Designing a nanobody against ribosomal protein uL29

A glutamate sits between an arginine and an isoleucine on a helix rich in alanine, leucine and charged side chains. That helix belongs to our target, the large ribosomal subunit protein uL29 from Actinomycetota.

The target sequence: MATKVTTTASDLDTASIVERLAEEKDRLFKLRLQNATGTLENTAGLRSARKEIARYETELRAREIEAAEALAQEQEEKA

The starting binder, a nanobody (VHH): QVQLQESGGGLVQAGGSLRLSCAGSGRSLGSLVTAWFRQAPGKEREFVSSIRAVSKGTVYRDSVKGRFTIARDNAANAVYLQMNSLKPEDTAVYYCAAVDLDTKRAYWGQGTQVTVSS

Computed backbone of the complex, before any changes:
Amino acid sequence: MATKVTTTASDLDTASIVERLAEEKDRLFKLRLQNATGTLENTAGLRSARKEIARYETELRAREIEAAEALAQEQEEKA
Amino acid sequence: QVQLQESGGGLVQAGGSLRLSCAGSGRSLGSLVTAWFRQAPGKEREFVSSIRAVSKGTVYRDSVKGRFTIARDNAANAVYLQMNSLKPEDTAVYYCAAVDLDTKRAYWGQGTQVTVSS
């Protein structure tokens, strides 16, 4: 029996990635505030939030590159 | 699906300025790669400038760098092309295009004429 791991940004549509990115940035901000005030008991959340943000940003950049390539291809087909 | 409508074209003397607008409807342009192309009579359509979806990173054709600026206004759902120091060789129909990051489908506007007289 295979267990599905639903963690890759590539499985999400762009709108969903943008929403999750905003949520993770808000979470990171709140964790940084807690850390700066000495109220953060477990700092693993900081690393986790930064990693998720990086994953989402990497996927969006890849999609932007693919979109630019698709536009160039469509222009060649119309020539 | 997104509909694009360009505006702001017209006749301007060399050295002048003009601001083109590309209004989007149906979807946010903030989730699309938006670009300006132009086509002069008898010539192939050529890339002018683009702006990325999320990061707002910009790319310019070398011949317009320093003179043209692309920007996006998410609240107005519009992309602008500010054209300064215009030259007669900038004369063309300017087209707005947007590309869906998921499907890679491109959407095109109808174009707006820019004419730069010497």

Every structure and binding outcome here came from computation, and none from experiment. Residues are numbered sequentially along each chain, not by an antibody scheme. Each round tried one or more substitutions on the baseline, meaning the best design up to that point.

Round 1. A106->P changed the binder's CDR3 loop. The starting design could not be placed reliably on the target, so the alanine had no contacts to describe. The variant ranked about level with the start and was not kept. Its placement was also uncertain, and any stiffening from the proline brought no evident benefit.

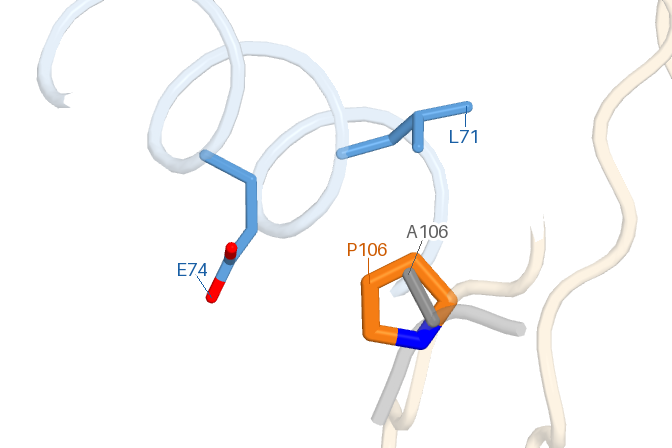
A106->P with target L71 and E74, showing the old side chain in gray, the new one in orange and target residues in blue. Each close-up shows one of several predicted models, with close polar atoms joined by dashes; the text counts only contacts that most of the models share.

Round 2. R52->Y replaced a CDR2 arginine, again with no dependable contacts to start from. The substitution was expected to enhance affinity, and it became the baseline. The nanobody now had a defined position, with its Y52 against target E64. A flat, fairly rigid ring may have suited this helix surface better than a long, flexible, charged chain.

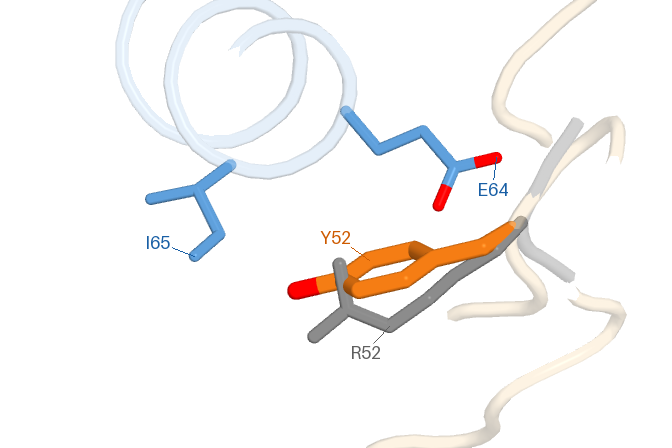
R52->Y with target E64 and I65.

Round 3. A53->I/D102->W altered CDR2 and CDR3 together. The backbone of binder A53 had hydrogen-bonded to target E64. Binder D102 had rested against target D13 and T14, hydrogen-bonded to the side chain and backbone of T14, and formed a salt bridge with target R63. The pair was predicted to be severely damaging. No reliable binding arrangement remained. Losing the aspartate's polar network was a plausible cause, but the effects of the two substitutions could not be separated.

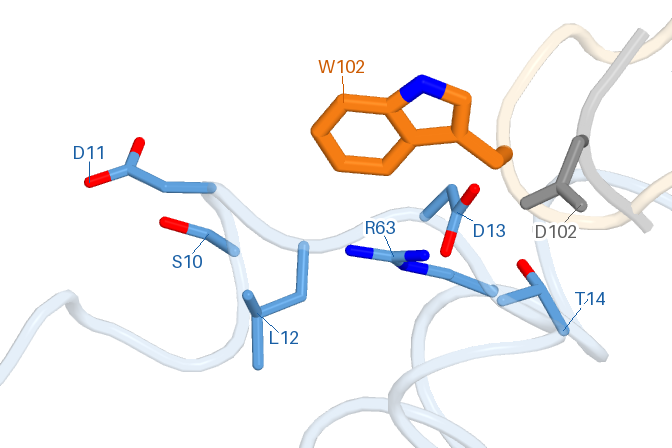
D102->W with target residues including D13, T14 and R63.

Round 4. V54->I lengthened a CDR2 valine that touched target L60 and hydrogen-bonded through its backbone to target E64. The change was predicted to be tolerated, without a clear gain, so the baseline kept valine. Isoleucine preserved those contacts and reached target V18, while binder W108 gained a hydrogen bond to target E74. These additions apparently counted for little.

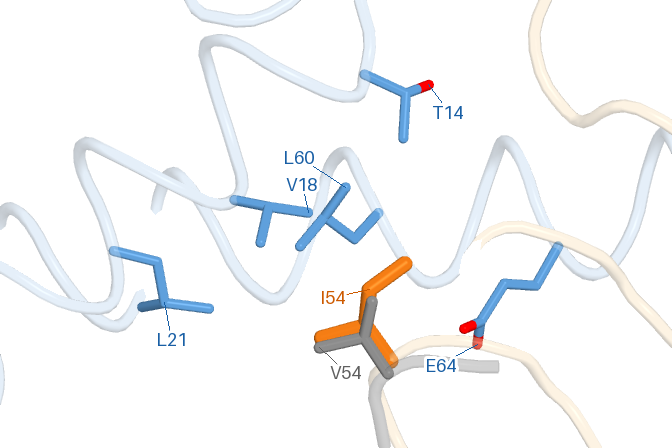
V54->I with target residues including V18, L60 and E64.

Round 5. L101->K exchanged a CDR3 leucine that lay against target T14, R63 and E64. By the model, the variant was far less likely to bind. It could no longer be positioned with confidence. The leucine probably covered the nonpolar parts of those side chains, where a charge would be costly to bury, especially beside target R63.

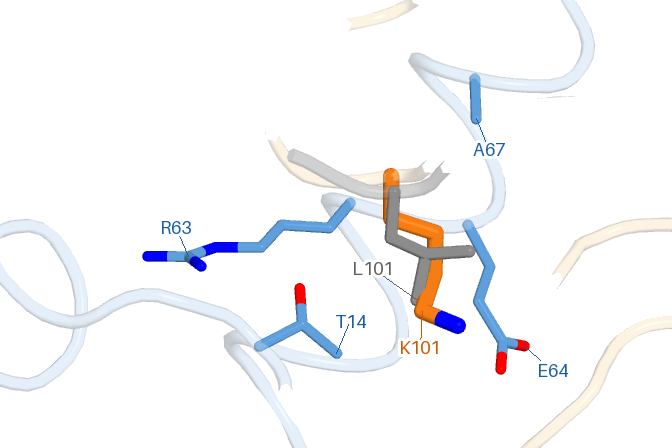
L101->K with target T14, R63, E64 and A67.

Round 6. V33->H changed a CDR1 valine that had touched target E64. This design ranked far higher and became the baseline, carrying Y52 with it. The histidine lay against target A67 and A68. Binder Y52 also gained contact with A68, and binder L101 with A67, although binder R45 lost its packing against target Q75. Small alanines leave a helix surface open to a ring, which may have let all three loops settle more closely.

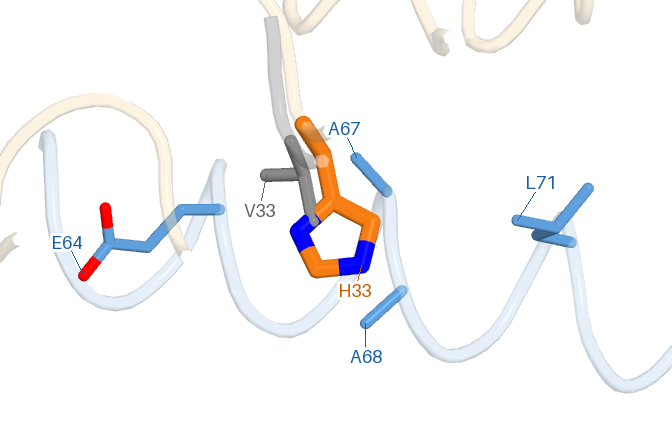
V33->H with target E64, A67, A68 and L71.

Round 7. Y52->I replaced the binder's tyrosine, which now spanned target E64 and A68. A large reduction in affinity was expected. Isoleucine touched only E64, and binder V54 and S55 lost their hydrogen bonds to that glutamate. The ring therefore seemed to help position the rest of CDR2, a job that a branched aliphatic side chain did poorly.

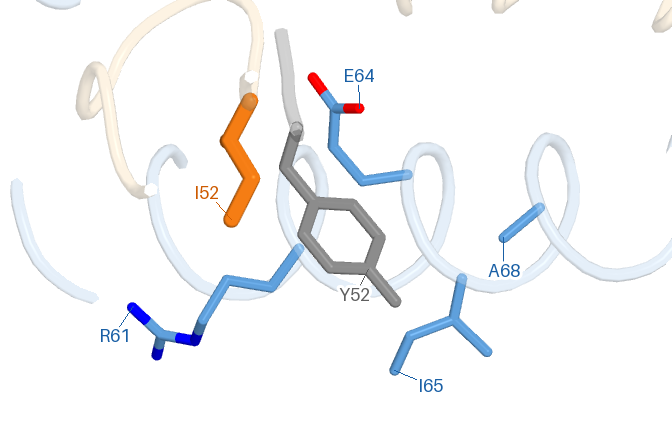
Y52->I with target R61, E64, I65 and A68.

Round 8. S55->D altered a CDR2 serine whose backbone and hydroxyl both hydrogen-bonded to target E64. The variant ranked lower. Aspartate made no lasting contact with the target, and binder Y52 lost target A68, although binder H33 picked up packing and a hydrogen bond with E64. The likely problem was a negative charge placed beside another, where a hydrogen-bond donor had been.

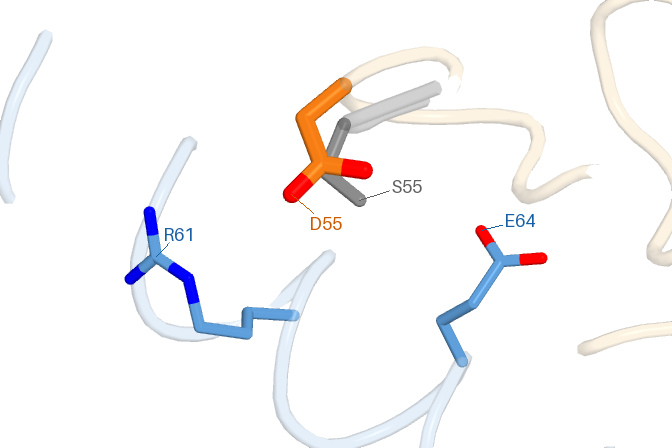
S55->D with target R61 and E64.

Round 9. K104->R swapped a CDR3 lysine that lay along target E66 and A67 and formed a salt bridge with E66. Predicted affinity was essentially unchanged, and lysine stayed. Arginine kept the salt bridge and touched target E66 and A70, while binder L101 lost contact with target T14. Either long, positive side chain appeared able to serve this glutamate.

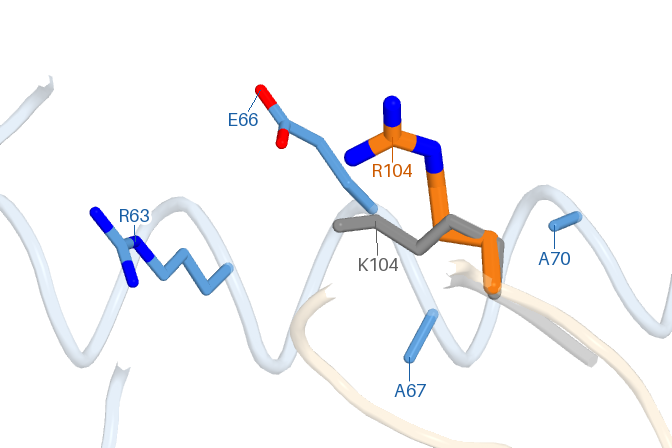
K104->R with target R63, E66, A67 and A70.

Round 10. Y52->H put a different ring where the binder's tyrosine had contacted target E64 and A68. This was predicted to be damaging. Histidine kept only the E64 contact. Binder S55 lost its hydrogen bonds to E64 and binder L101 lost target A67, though binder H33 gained a hydrogen bond to E64. Neither histidine nor isoleucine reached A68, which suggested that the size of tyrosine's ring mattered.

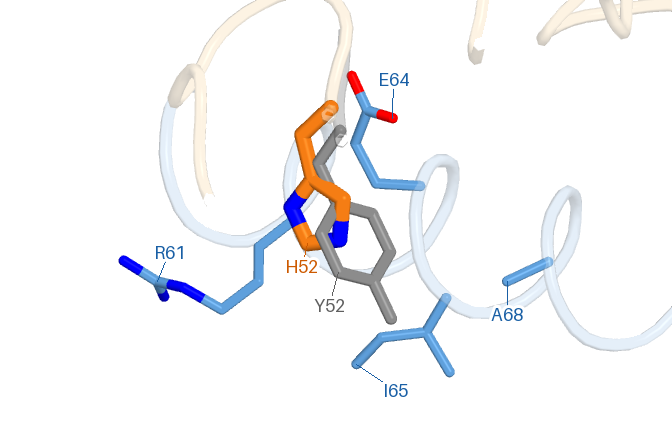
Y52->H with target R61, E64, I65 and A68.

Round 11. A97->L enlarged an alanine at the base of CDR3 that touched target L71. The model made this variant less likely to bind. Leucine still met L71, but binder W108 no longer did. The larger side chain may have crowded a spot where a methyl group was enough.

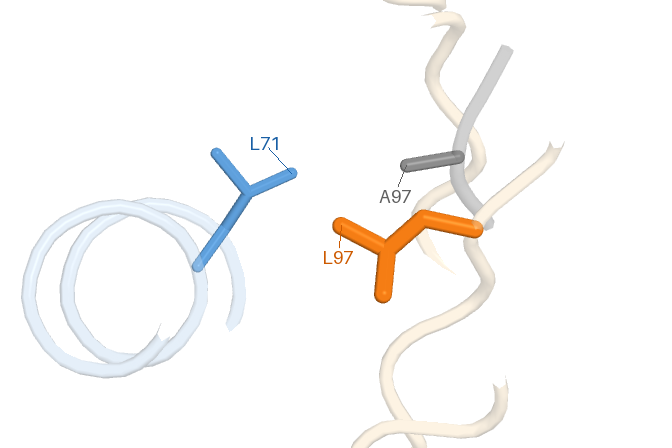
A97->L with target L71.

Round 12. L101->H returned to the CDR3 leucine, now in contact with target T14, R63, E64 and A67. The design ranked far below the baseline. Histidine kept all of these partners except A67, and binder K104 gained contact with target A70. Together with the lysine result, this suggested that the position needed a nonpolar side chain, despite its polar neighbours.

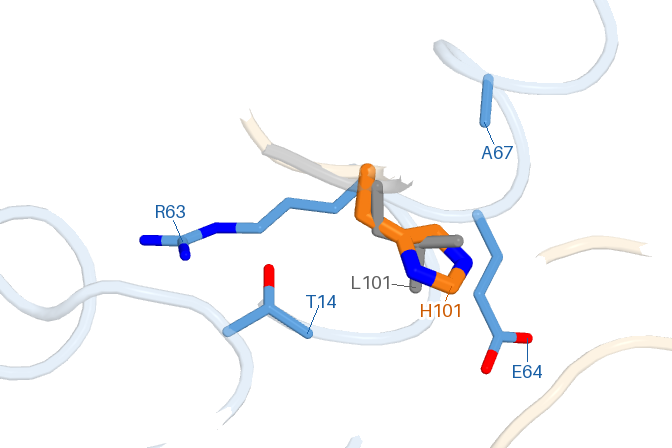
L101->H with target T14, R63, E64 and A67.

Round 13. K104->A shortened the binder's lysine, which had paired with target E66 and rested against target A67. Affinity was expected to fall sharply. Alanine only grazed target A70, and the salt bridge was gone. Since arginine had been tolerated, the important feature was probably a positive charge on a chain long enough to reach E66.

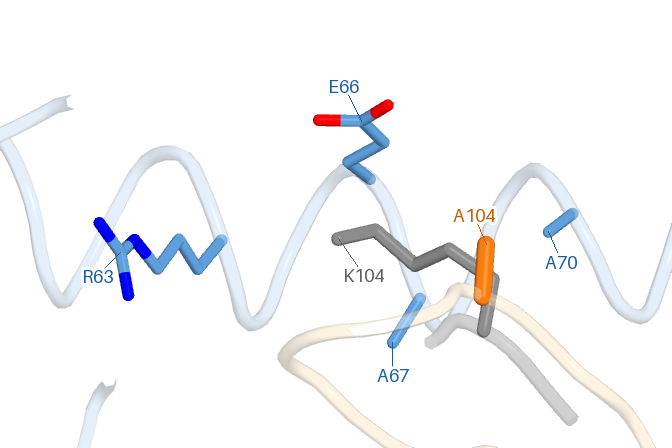
K104->A with target R63, E66, A67 and A70.

Round 14. S31->F/V54->I combined substitutions in CDR1 and CDR2. Binder S31 had no persistent target contact, while binder V54 touched target L60 and made a backbone hydrogen bond to target E64. The pair was predicted to be advantageous and became the baseline. Phenylalanine lay against target T14 and A15, and isoleucine kept the valine's contacts while adding packing against E64. Binder R45 regained its packing with target Q75, whereas binder L101 lost target T14 and binder W108 lost target L71. V54->I alone had been neutral, which pointed to the surface newly covered by phenylalanine, although that comparison came from an earlier baseline.

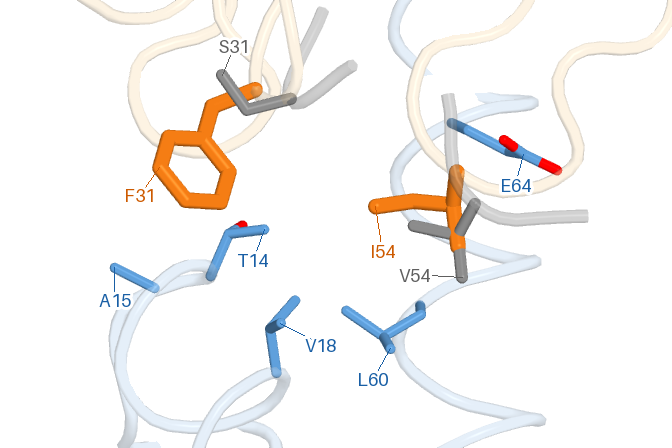
S31->F/V54->I with target T14, A15, V18, L60 and E64.

Round 15. D102->H replaced the CDR3 aspartate that touched target D13, hydrogen-bonded to target T14 and paired with target R63. The substitution was expected to reduce affinity. Histidine contacted D13 and R63 and hydrogen-bonded to the backbone of target S10, but the salt bridge and the bonds to T14 disappeared. Extra packing by binder F31, L101 and W108 apparently could not make up for them.

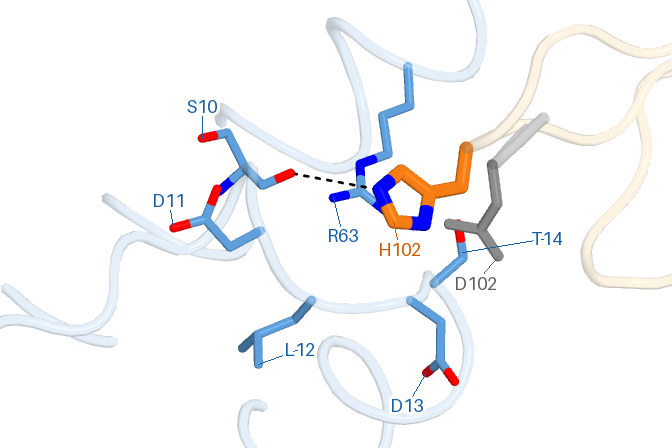
D102->H with target residues including S10, D13, T14 and R63.

Round 16. V99->A trimmed a CDR3 valine lying against target A67 and L71. The ranking hardly moved, and valine was retained. Alanine reached the same partners, and binder L101 recovered its contact with target T14. A small nonpolar group seemed sufficient here.

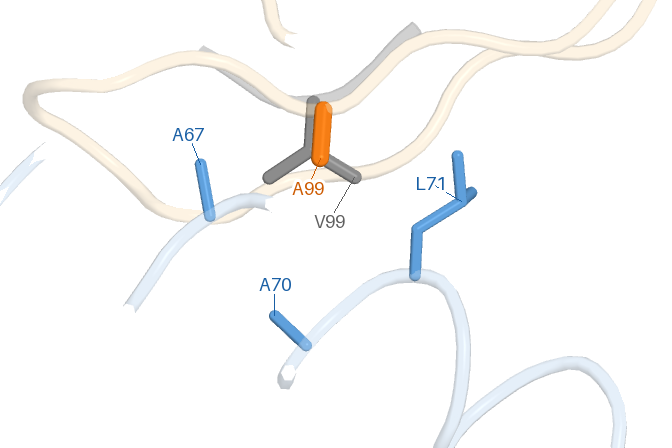
V99->A with target A67, A70 and L71.

Round 17. S55->T added a methyl group to the binder's serine, whose backbone and side chain hydrogen-bonded to target E64. The variant was about as likely to bind, by the model, and the baseline stood. Threonine preserved those bonds and also packed against E64. Set beside the aspartate result, this suggested that the hydroxyl was the useful feature.

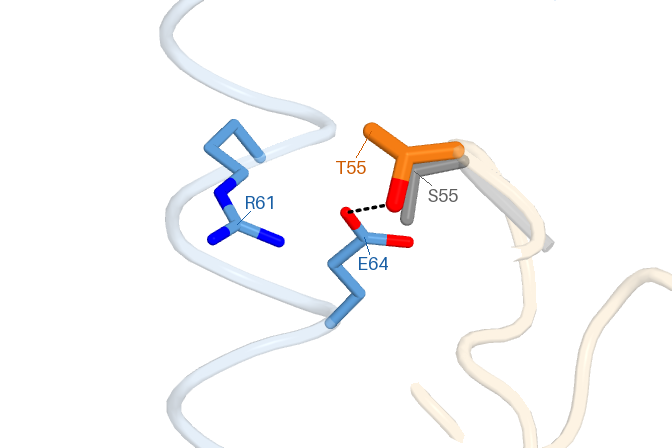
S55->T with target R61 and E64.

The best design overall came from round 14 and carried S31->F/V33->H/R52->Y/V54->I. It ranked far above the start, and its interface was predicted with confidence.

Its sequence: QVQLQESGGGLVQAGGSLRLSCAGSGRSLGFLHTAWFRQAPGKEREFVSSIYAISKGTVYRDSVKGRFTIARDNAANAVYLQMNSLKPEDTAVYYCAAVDLDTKRAYWGQGTQVTVSS

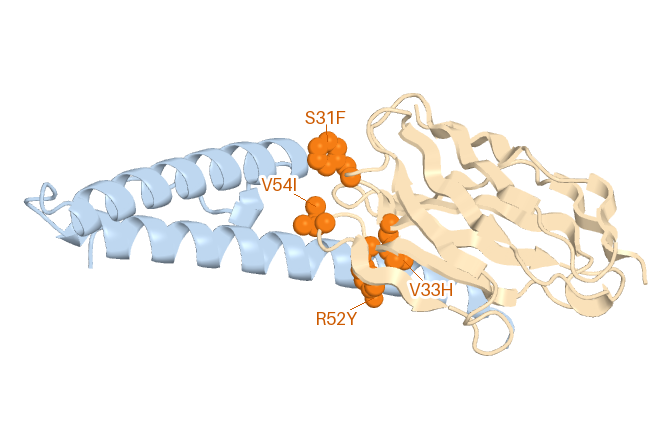
The whole final complex, with the target in pale blue, the binder in pale orange and the side chains that differ from the start as orange spheres.

So what does this target want from a binder? The predictions favored a CDR2 arranged around target E64, with tyrosine at binder position 52, valine or isoleucine at 54, and serine or threonine at 55. The backbone at 54 and 55 and the hydroxyl at 55 supplied the hydrogen bonds. In CDR1 they favored histidine at 33 over target A67 and A68, and probably phenylalanine at 31 against target T14 and A15.

In CDR3, the predictions favored leucine at 101, aspartate at 102 to engage target T14 and R63, and lysine or arginine at 104 to pair with target E66. Small side chains suited target L71, with alanine at binder position 97 and valine or alanine at 99. The binder's framework completed the modelled interface, with F37 against target L71 and Q75, R45 bonded to Q75 and W108 bonded to target E74, though these positions were never varied.

The binder changes to avoid, by the same predictions, were a smaller side chain or a return to arginine at 52, a negative charge at 55, added bulk at 97, a polar or charged residue at 101, and loss of the charge at 102 or 104.